# Mutating a minibinder against fructose PTS transporter subunit IIB

The target was fructose PTS transporter subunit IIB.

Target sequence: MKIAAVSACTIGIAHTYLAQQKLEDAAKASGDSIKVETQGTIGIENALTQHDIEDADVVLLAVDIKIANESRFAGKKVVKVSTDTAIKSPRKLLSKLHEIVNK

Starting binder sequence: GLANDPNAFALIHRHPRSGLSAFVMVKRLPDGTFFVIVLILDESDPGWATLDEEVRRLRSARRVKRLIRRVYRRYRFSRADLREAFEKLRLLNQ

Modelled complex:
Amino acid sequence: MKIAAVSACTIGIAHTYLAQQKLEDAAKASGDSIKVETQGTIGIENALTQHDIEDADVVLLAVDIKIANESRFAGKKVVKVSTDTAIKSPRKLLSKLHEIVNK
Amino acid sequence: GLANDPNAFALIHRHPRSGLSAFVMVKRLPDGTFFVIVLILDESDPGWATLDEEVRRLRSARRVKRLIRRVYRRYRFSRADLREAFEKLRLLNQ
Repeated sequence: MKIAAVSACTIGIAHTYLAQQKLEDAAKASGDSIKVETQGTIGIENALTQHDIEDADVVLLAVDIKIANESRFAGKKVVKVSTDTAIKSPRKLLSKLHEIVNK
Repeated sequence: GLANDPNAFALIHRHPRSGLSAFVMVKRLPDGTFFVIVLILDESDPGWATLDEEVRRLRSARRVKRLIRRVYRRYRFSRADLREAFEKLRLLNQ
């Protein structure tokens, strides 16, 4: 499964990047491909390209705030969760994405 | 991701007895400085309380090493965990 993801949290700056790491570790463990764009203190990094979004089986928004350019996901399967969910339950979250993609 | 970025690393260490977790991220920026995060979470707390959060831009790997050592000692993370972080920093700084 190919996942295009965004992580964004303004209250706990570190939580943006912890969510990214947790998601990447979980994807590696499940054999999934993931690209995580972060919108944090040093700006937007690992920005999702149009190709990344079109190629993705699912879009995951691990976000606590409104993010930039959300319209780019129009027409995609989009799952939106808090950064807390991505940090605490990343493998369960990916299992849910598999269910959504495979149905 | 962070694992495949030659200019960054991230580590998660779990304290064997306290329920604490440490998250360390270091990114070497284009100007040669380091964006550094050291986060200590108490996972035994249902809310995963933040006990310490250091978000810094530091000029040298030596300053990064000093920050990581200080926080890891404060929360009693192992010498092996600290050594792993220092090795990652050494590889990043090559």

All structures and outcomes described here were computed by a model, and none was measured.

## F23I and L39W

After F23I and L39W, the binder was predicted to hold the target far more loosely than its parent, the starting design. In the parent, Phe23 on strand 2 had rested against the target's helical residues Tyr17, Leu18 and Gln21, and Leu39 on strand 3 against the target's Ala14 and His15. The mutant could not be placed reliably. Removing a ring may have left a gap, or adding tryptophan may have caused crowding, but the effects were not separated.

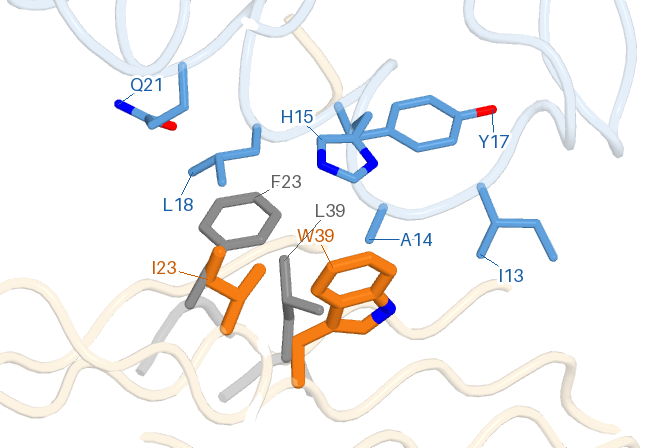
F23I and L39W near target Ala14, His15, Tyr17, Leu18 and Gln21, with old side chains gray, new ones orange and target residues blue. These views use one predicted model apiece and draw its polar contacts as dashes; the text follows the consensus of the predictions, so the two can differ.

## F35I

When F35I was introduced, predicted affinity fell. Phe35, on binder strand 3, had touched target Tyr17 and Ile42, whereas isoleucine found no lasting partner, probably because it lacked the ring's reach. Elsewhere, binder Glu53 lost its hydrogen bond to the backbone of target Ala14, and a new salt bridge between binder Glu43 and target Lys22 did not compensate.

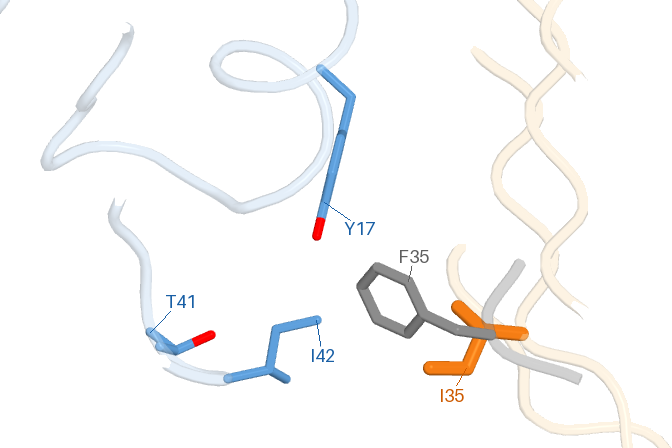
F35I beside target Tyr17, Thr41 and Ile42.

## I12F and K27D

In the mutant with I12F and K27D, the modelled hold on the target was far weaker, and no dependable binding arrangement emerged. Ile12 on binder strand 1 had nestled among target Leu18, Gln21 and Lys22, while Lys27 on strand 2 had formed a salt bridge with target Glu45. Phenylalanine may have been too bulky, and aspartate would have faced a like charge. Either could have contributed.

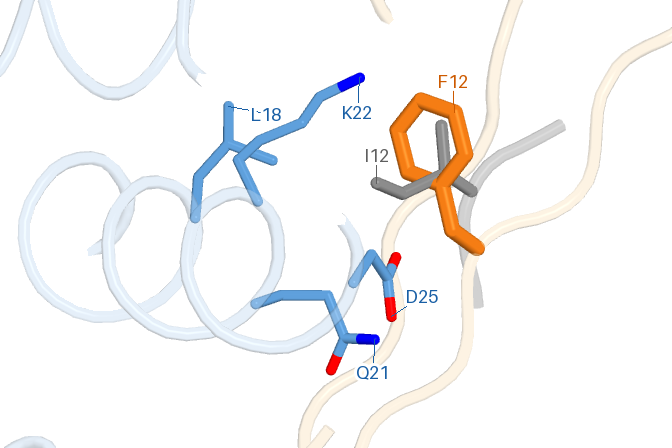
I12F among target Leu18, Gln21, Lys22 and Asp25.

## F35G

What F35G did was reduce predicted binding sharply. With no side chain, binder position 35 no longer reached target Tyr17 or Ile42, and binder Lys27 stopped packing against target Glu45. Glycine cost more than isoleucine had, suggesting that this site depended on a large nonpolar surface, and perhaps on a residue that supported the strand.

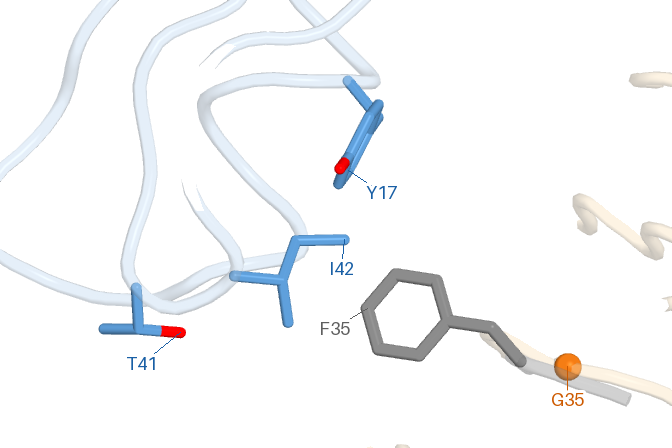
F35G beside target Tyr17, Thr41 and Ile42.

## A10G

The binder carrying A10G outperformed the parent in predicted binding and became the new parent. Ala10 on strand 1 had pressed against target Gln21, which glycine only grazed. Reduced contact did not by itself explain the gain, although removing the methyl group may have let the strand settle more comfortably against the target helix.

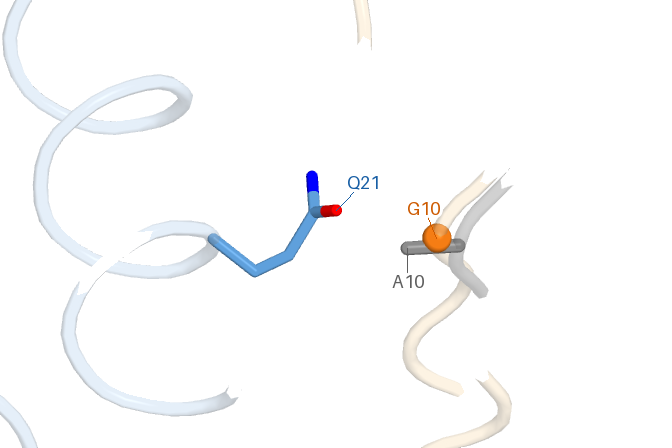
A10G opposite target Gln21.

## F23Q

The computed binding outlook for F23Q was strongly negative. The binder gave up the ring that had covered target Tyr17, Leu18 and Gln21, and its position on the target became uncertain. A flexible, polar amide was probably a poor substitute on this largely nonpolar patch, since burying it means shedding bound water.

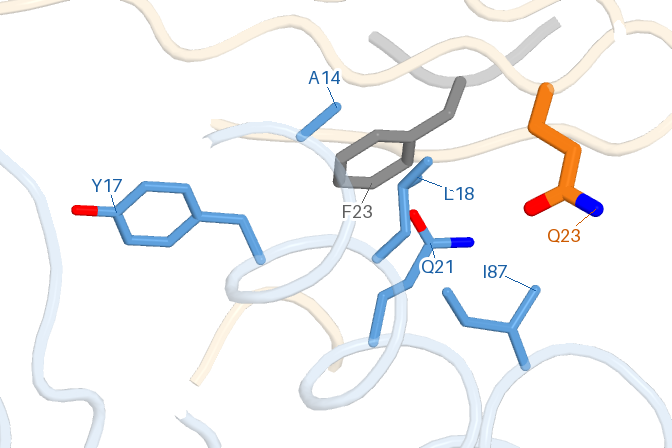
F23Q near target Ala14, Tyr17, Leu18, Gln21 and Ile87.

## M25F and L29F

After M25F and L29F, both on strand 2, the binder was expected to grip the target more tightly, and both mutations joined A10G in the parent. Phe25 kept methionine's contact with target Tyr17, and Phe29 lay against target Ile42, which leucine had scarcely reached. Broad, rigid rings plausibly suited these partners, though neither mutation could be credited alone. The gain came even though binder Asp5 now sat near the like charge of target Glu45 and binder Leu39 lost touch with target His15.

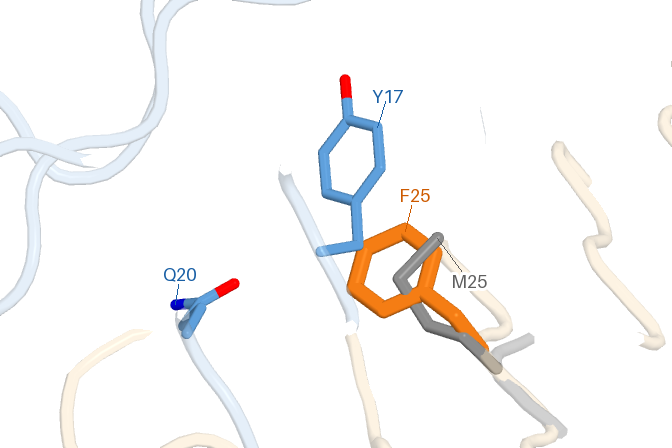
M25F beside target Tyr17 and Gln20.

## L11Q

With L11Q in the binder, predicted affinity held about level, and the parent was retained. Leucine and glutamine alike only brushed target Gln21. Neighboring side chains in a strand point to opposite faces, so position 11 on strand 1 probably faced mostly away from the target.

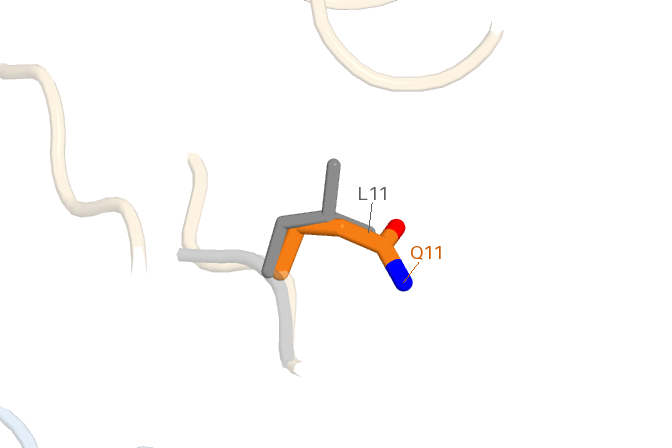
L11Q, with no target residue close enough to be drawn.

## N4S and I12Y

In the mutant with N4S and I12Y, the computed hold was weaker. Binder loop position 4 switched partners from target Lys35 to Asn46. Binder Tyr12 touched and hydrogen-bonded to target Lys22 but gave up isoleucine's packing with target Leu18 and Gln21. That exchange was a plausible cause, although this pair alone could not establish it.

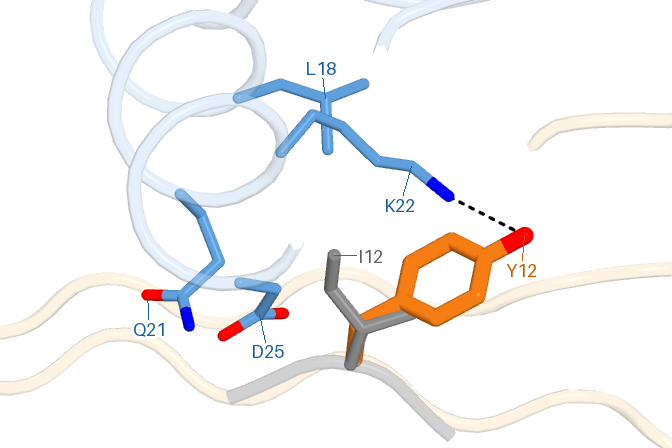
I12Y among target Leu18, Gln21, Lys22 and Asp25.

## E87R

What E87R did, essentially, was leave predicted binding as it was, and it was not adopted. Neither glutamate nor arginine at this site on binder helix 2 engaged the target consistently, which probably explained why even a charge reversal was tolerated.

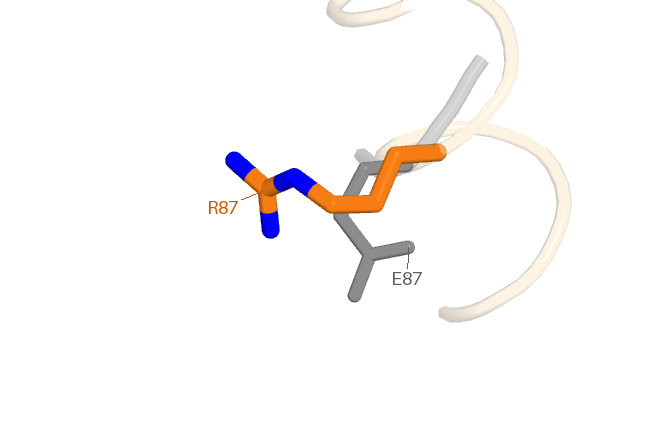
E87R, with no target residue within drawing distance.

## I12Y

The binder carrying I12Y alone underperformed the parent in predicted binding. Tyr12 again gained a hydrogen bond to target Lys22 while losing target Leu18 and Gln21, so this mutation sufficed for a loss without N4S. A bond to a flexible lysine was apparently worth less than the fit of a compact, branched side chain.

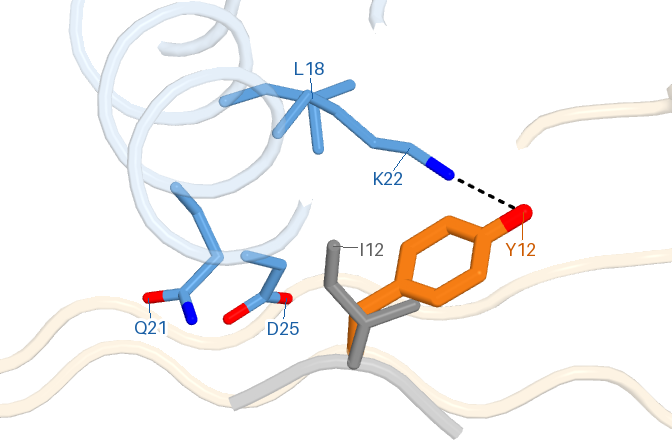
I12Y near target Leu18, Gln21, Lys22 and Asp25.

## L2Y and L39Y

For L2Y with L39Y, the predicted binding outlook was neutral, and the parent stayed. Tyr2, in a binder loop, kept leucine's contact with target Gln20, extended to target Thr38, Glu45 and Asn46, and hydrogen-bonded to that threonine. Binder Tyr39 remained on target Ala14 and added target His15 and Leu18, with a hydrogen bond to the histidine. The richer contacts brought no evident benefit, perhaps because the new bonds merely replaced bonds to water.

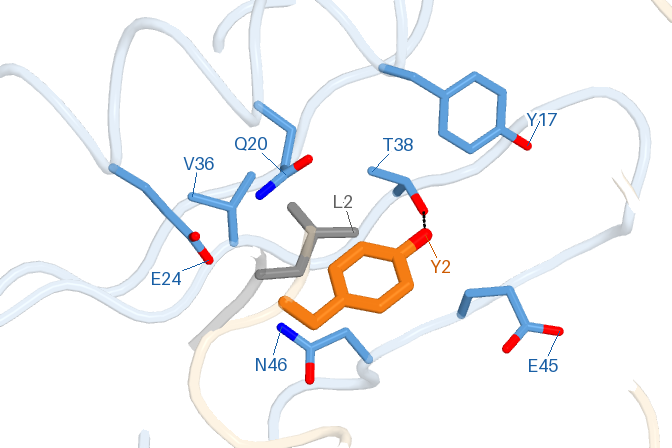
L2Y near target Gln20, Thr38, Glu45 and Asn46.

## I37M and E43S

After I37M and E43S, the modelled binder held on far more loosely than the parent. Met37 on strand 3 kept isoleucine's partners, target Ala14 and Tyr17, and added target Ile13. Binder loop residue Ser43 lost glutamate's faint contact with target Lys22. Packing also shifted elsewhere: binder Ile12 left target Leu18, and binder Lys27 and Trp48 traded target Glu45 and Lys88 for Ile42 and Lys22. The longer methionine may have nudged the sheet out of position, but E43S could not be excluded.

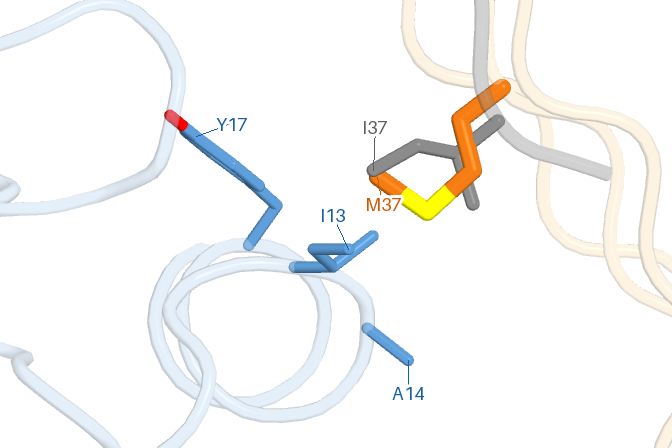
I37M against target Ile13, Ala14 and Tyr17.

## L11T and W48Y

When L11T and W48Y were introduced, expected affinity was about unchanged, and neither was carried forward. Binder Thr11 remained at the fringe of target Gln21. In a binder loop, Tyr48 lay against target Ile87 and Lys88 as tryptophan had, suggesting that either ring could serve. Binder Glu43 gained a salt bridge to target Lys22, while binder Leu2 and Ile12 slipped off target Gln20 and Leu18, respectively.

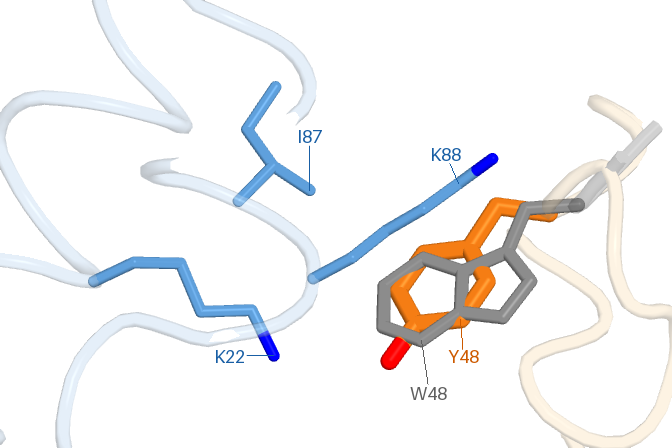
W48Y beside target Lys22, Ile87 and Lys88.

## D5S

In the D5S mutant, the predicted hold on the target was weaker. Serine removed the binder loop's negative charge near target Glu45, which might have seemed helpful, but made no persistent contact itself. Binder Leu2 and Ile12 parted from target Gln20 and Leu18, and binder Glu53 lost its hydrogen bond to the backbone of target Ala14. New contacts with target Lys22 did not make up for this. Aspartate may have maintained a useful loop shape, though the cause remained unclear.

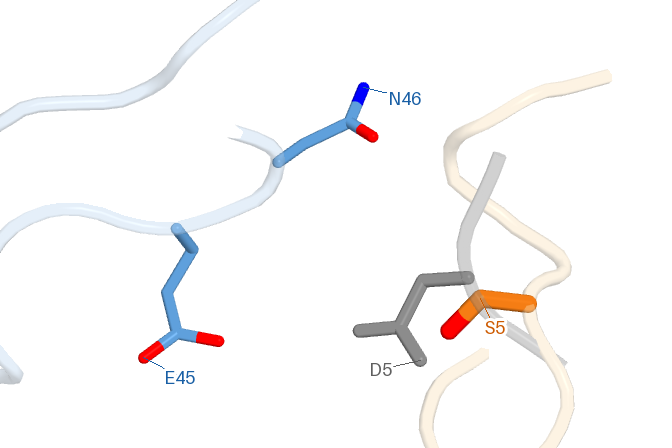
D5S near target Glu45 and Asn46.

## I12V and I37Q

The effect of I12V with I37Q was to cut predicted binding severely, leaving no trustworthy model of the complex. Valine shortened the binder side chain that had met target Leu18, Gln21 and Lys22. Glutamine put a polar group where binder Ile37 had covered target Ala14 and Tyr17. Both could have eroded nonpolar packing, in unknown shares.

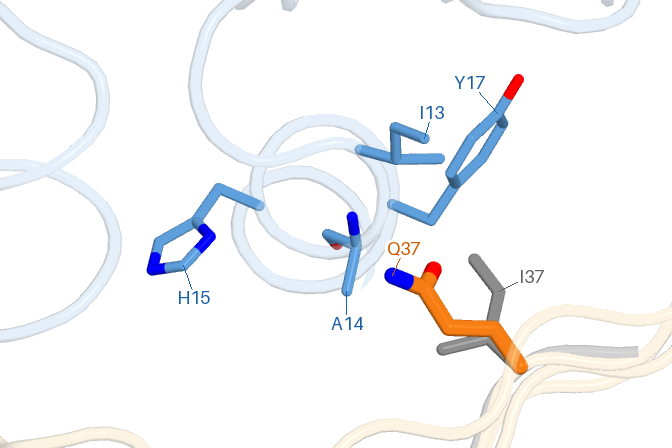
I37Q, laid onto the parent's pose, near target Ile13, Ala14, His15 and Tyr17.

## G10A and F25M

The binder carrying G10A and F25M fell far short of the parent in computed binding. These reversions left L29F as the only change from the start. Binder Ala10 again pressed on target Gln21, Met25 still met target Tyr17, and binder Lys27 lost its packing against target Glu45. The result supported Gly10 and Phe25 together without apportioning their value.

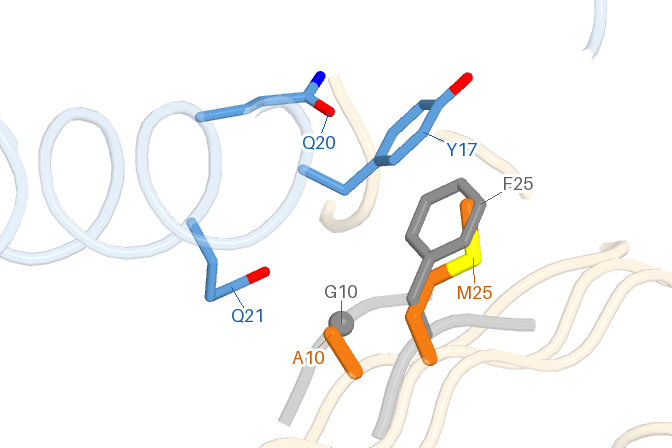
G10A and F25M near target Tyr17, Gln20 and Gln21.

## N4W and F25E

The modelled binding outlook for N4W with F25E was strongly negative, and the mutant had no well-defined placement. In the parent, Asn4 had touched target Lys35, and Phe25 had met target Tyr17. Burying a carboxylate against that ring would probably have been costly, although a bulky tryptophan in the loop may also have interfered.

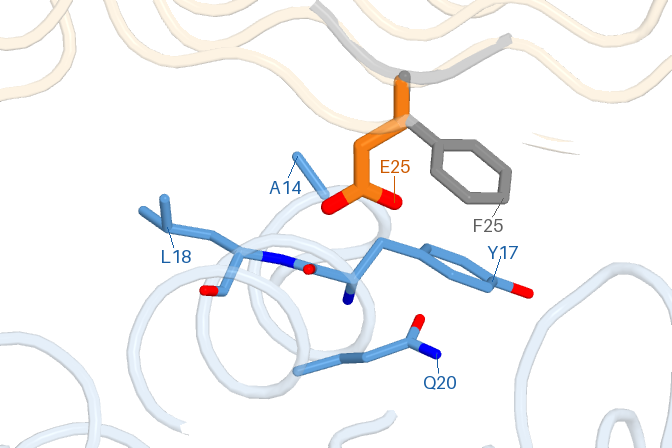
F25E, laid onto the parent's pose, near target Ala14, Tyr17, Leu18 and Gln20.

## I37R and V55P

After I37R and V55P, the binder was predicted to hold on far more loosely, with no convincing bound arrangement. Arginine brought a long, charged side chain to the site facing target Ala14 and Tyr17. Proline replaced the strand 4 valine that had touched target Ile13 and, lacking a backbone amide hydrogen, may have disrupted the sheet. Either change could have accounted for the loss.

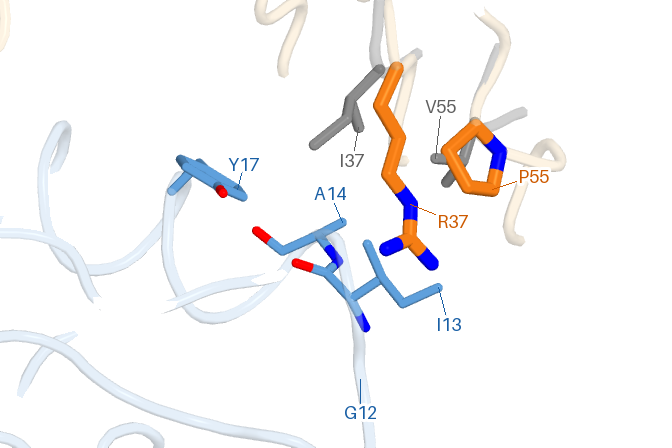
I37R and V55P, laid onto the parent's pose, near target Gly12, Ile13, Ala14 and Tyr17.

## The design with A10G, M25F and L29F

The best design overall carried A10G, M25F and L29F. It was predicted to bind far better than the starting design, and its interface was modelled with confidence.

Final binder sequence: GLANDPNAFGLIHRHPRSGLSAFVFVKRFPDGTFFVIVLILDESDPGWATLDEEVRRLRSARRVKRLIRRVYRRYRFSRADLREAFEKLRLLNQ

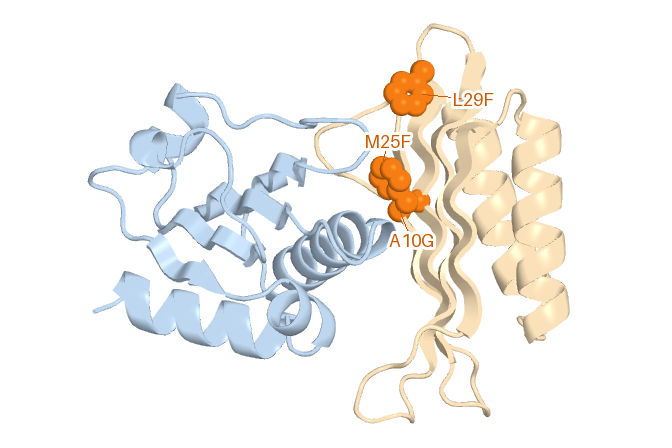
The whole final complex, with the target pale blue, the binder pale orange and side chains that differ from the start as orange spheres.

## What the target wanted from a binder

The predictions favored a nonpolar sheet face laid across target Ile13, Ala14, Tyr17 and Leu18 and extending to target Ile42. Phenylalanines at binder positions 23, 25 and 35 gathered around target Tyr17, and those at 29 and 35 met target Ile42. Single mutations supported Phe23 and Phe35 directly, whereas the evidence for Phe25 and Phe29 came from pairs. Glycine was preferred to alanine at binder position 10, opposite target Gln21, and isoleucine to tyrosine at 12.

The favored binder also kept Ile37 and Val55 on the nonpolar patch and Lys27 paired with target Glu45, though these were changed only alongside other mutations. Its Glu53, hydrogen-bonded to the target backbone, was never varied. Binder positions 2, 11, 39, 48 and 87 accepted some substitutions without benefit.

The predictions argued against shrinking the central rings, enlarging binder position 12, or placing polar or charged groups against target Tyr17. Extra hydrogen bonds did not reliably improve predicted binding, and replacing binder Asp5 with serine lowered it despite removing an apparent repulsion.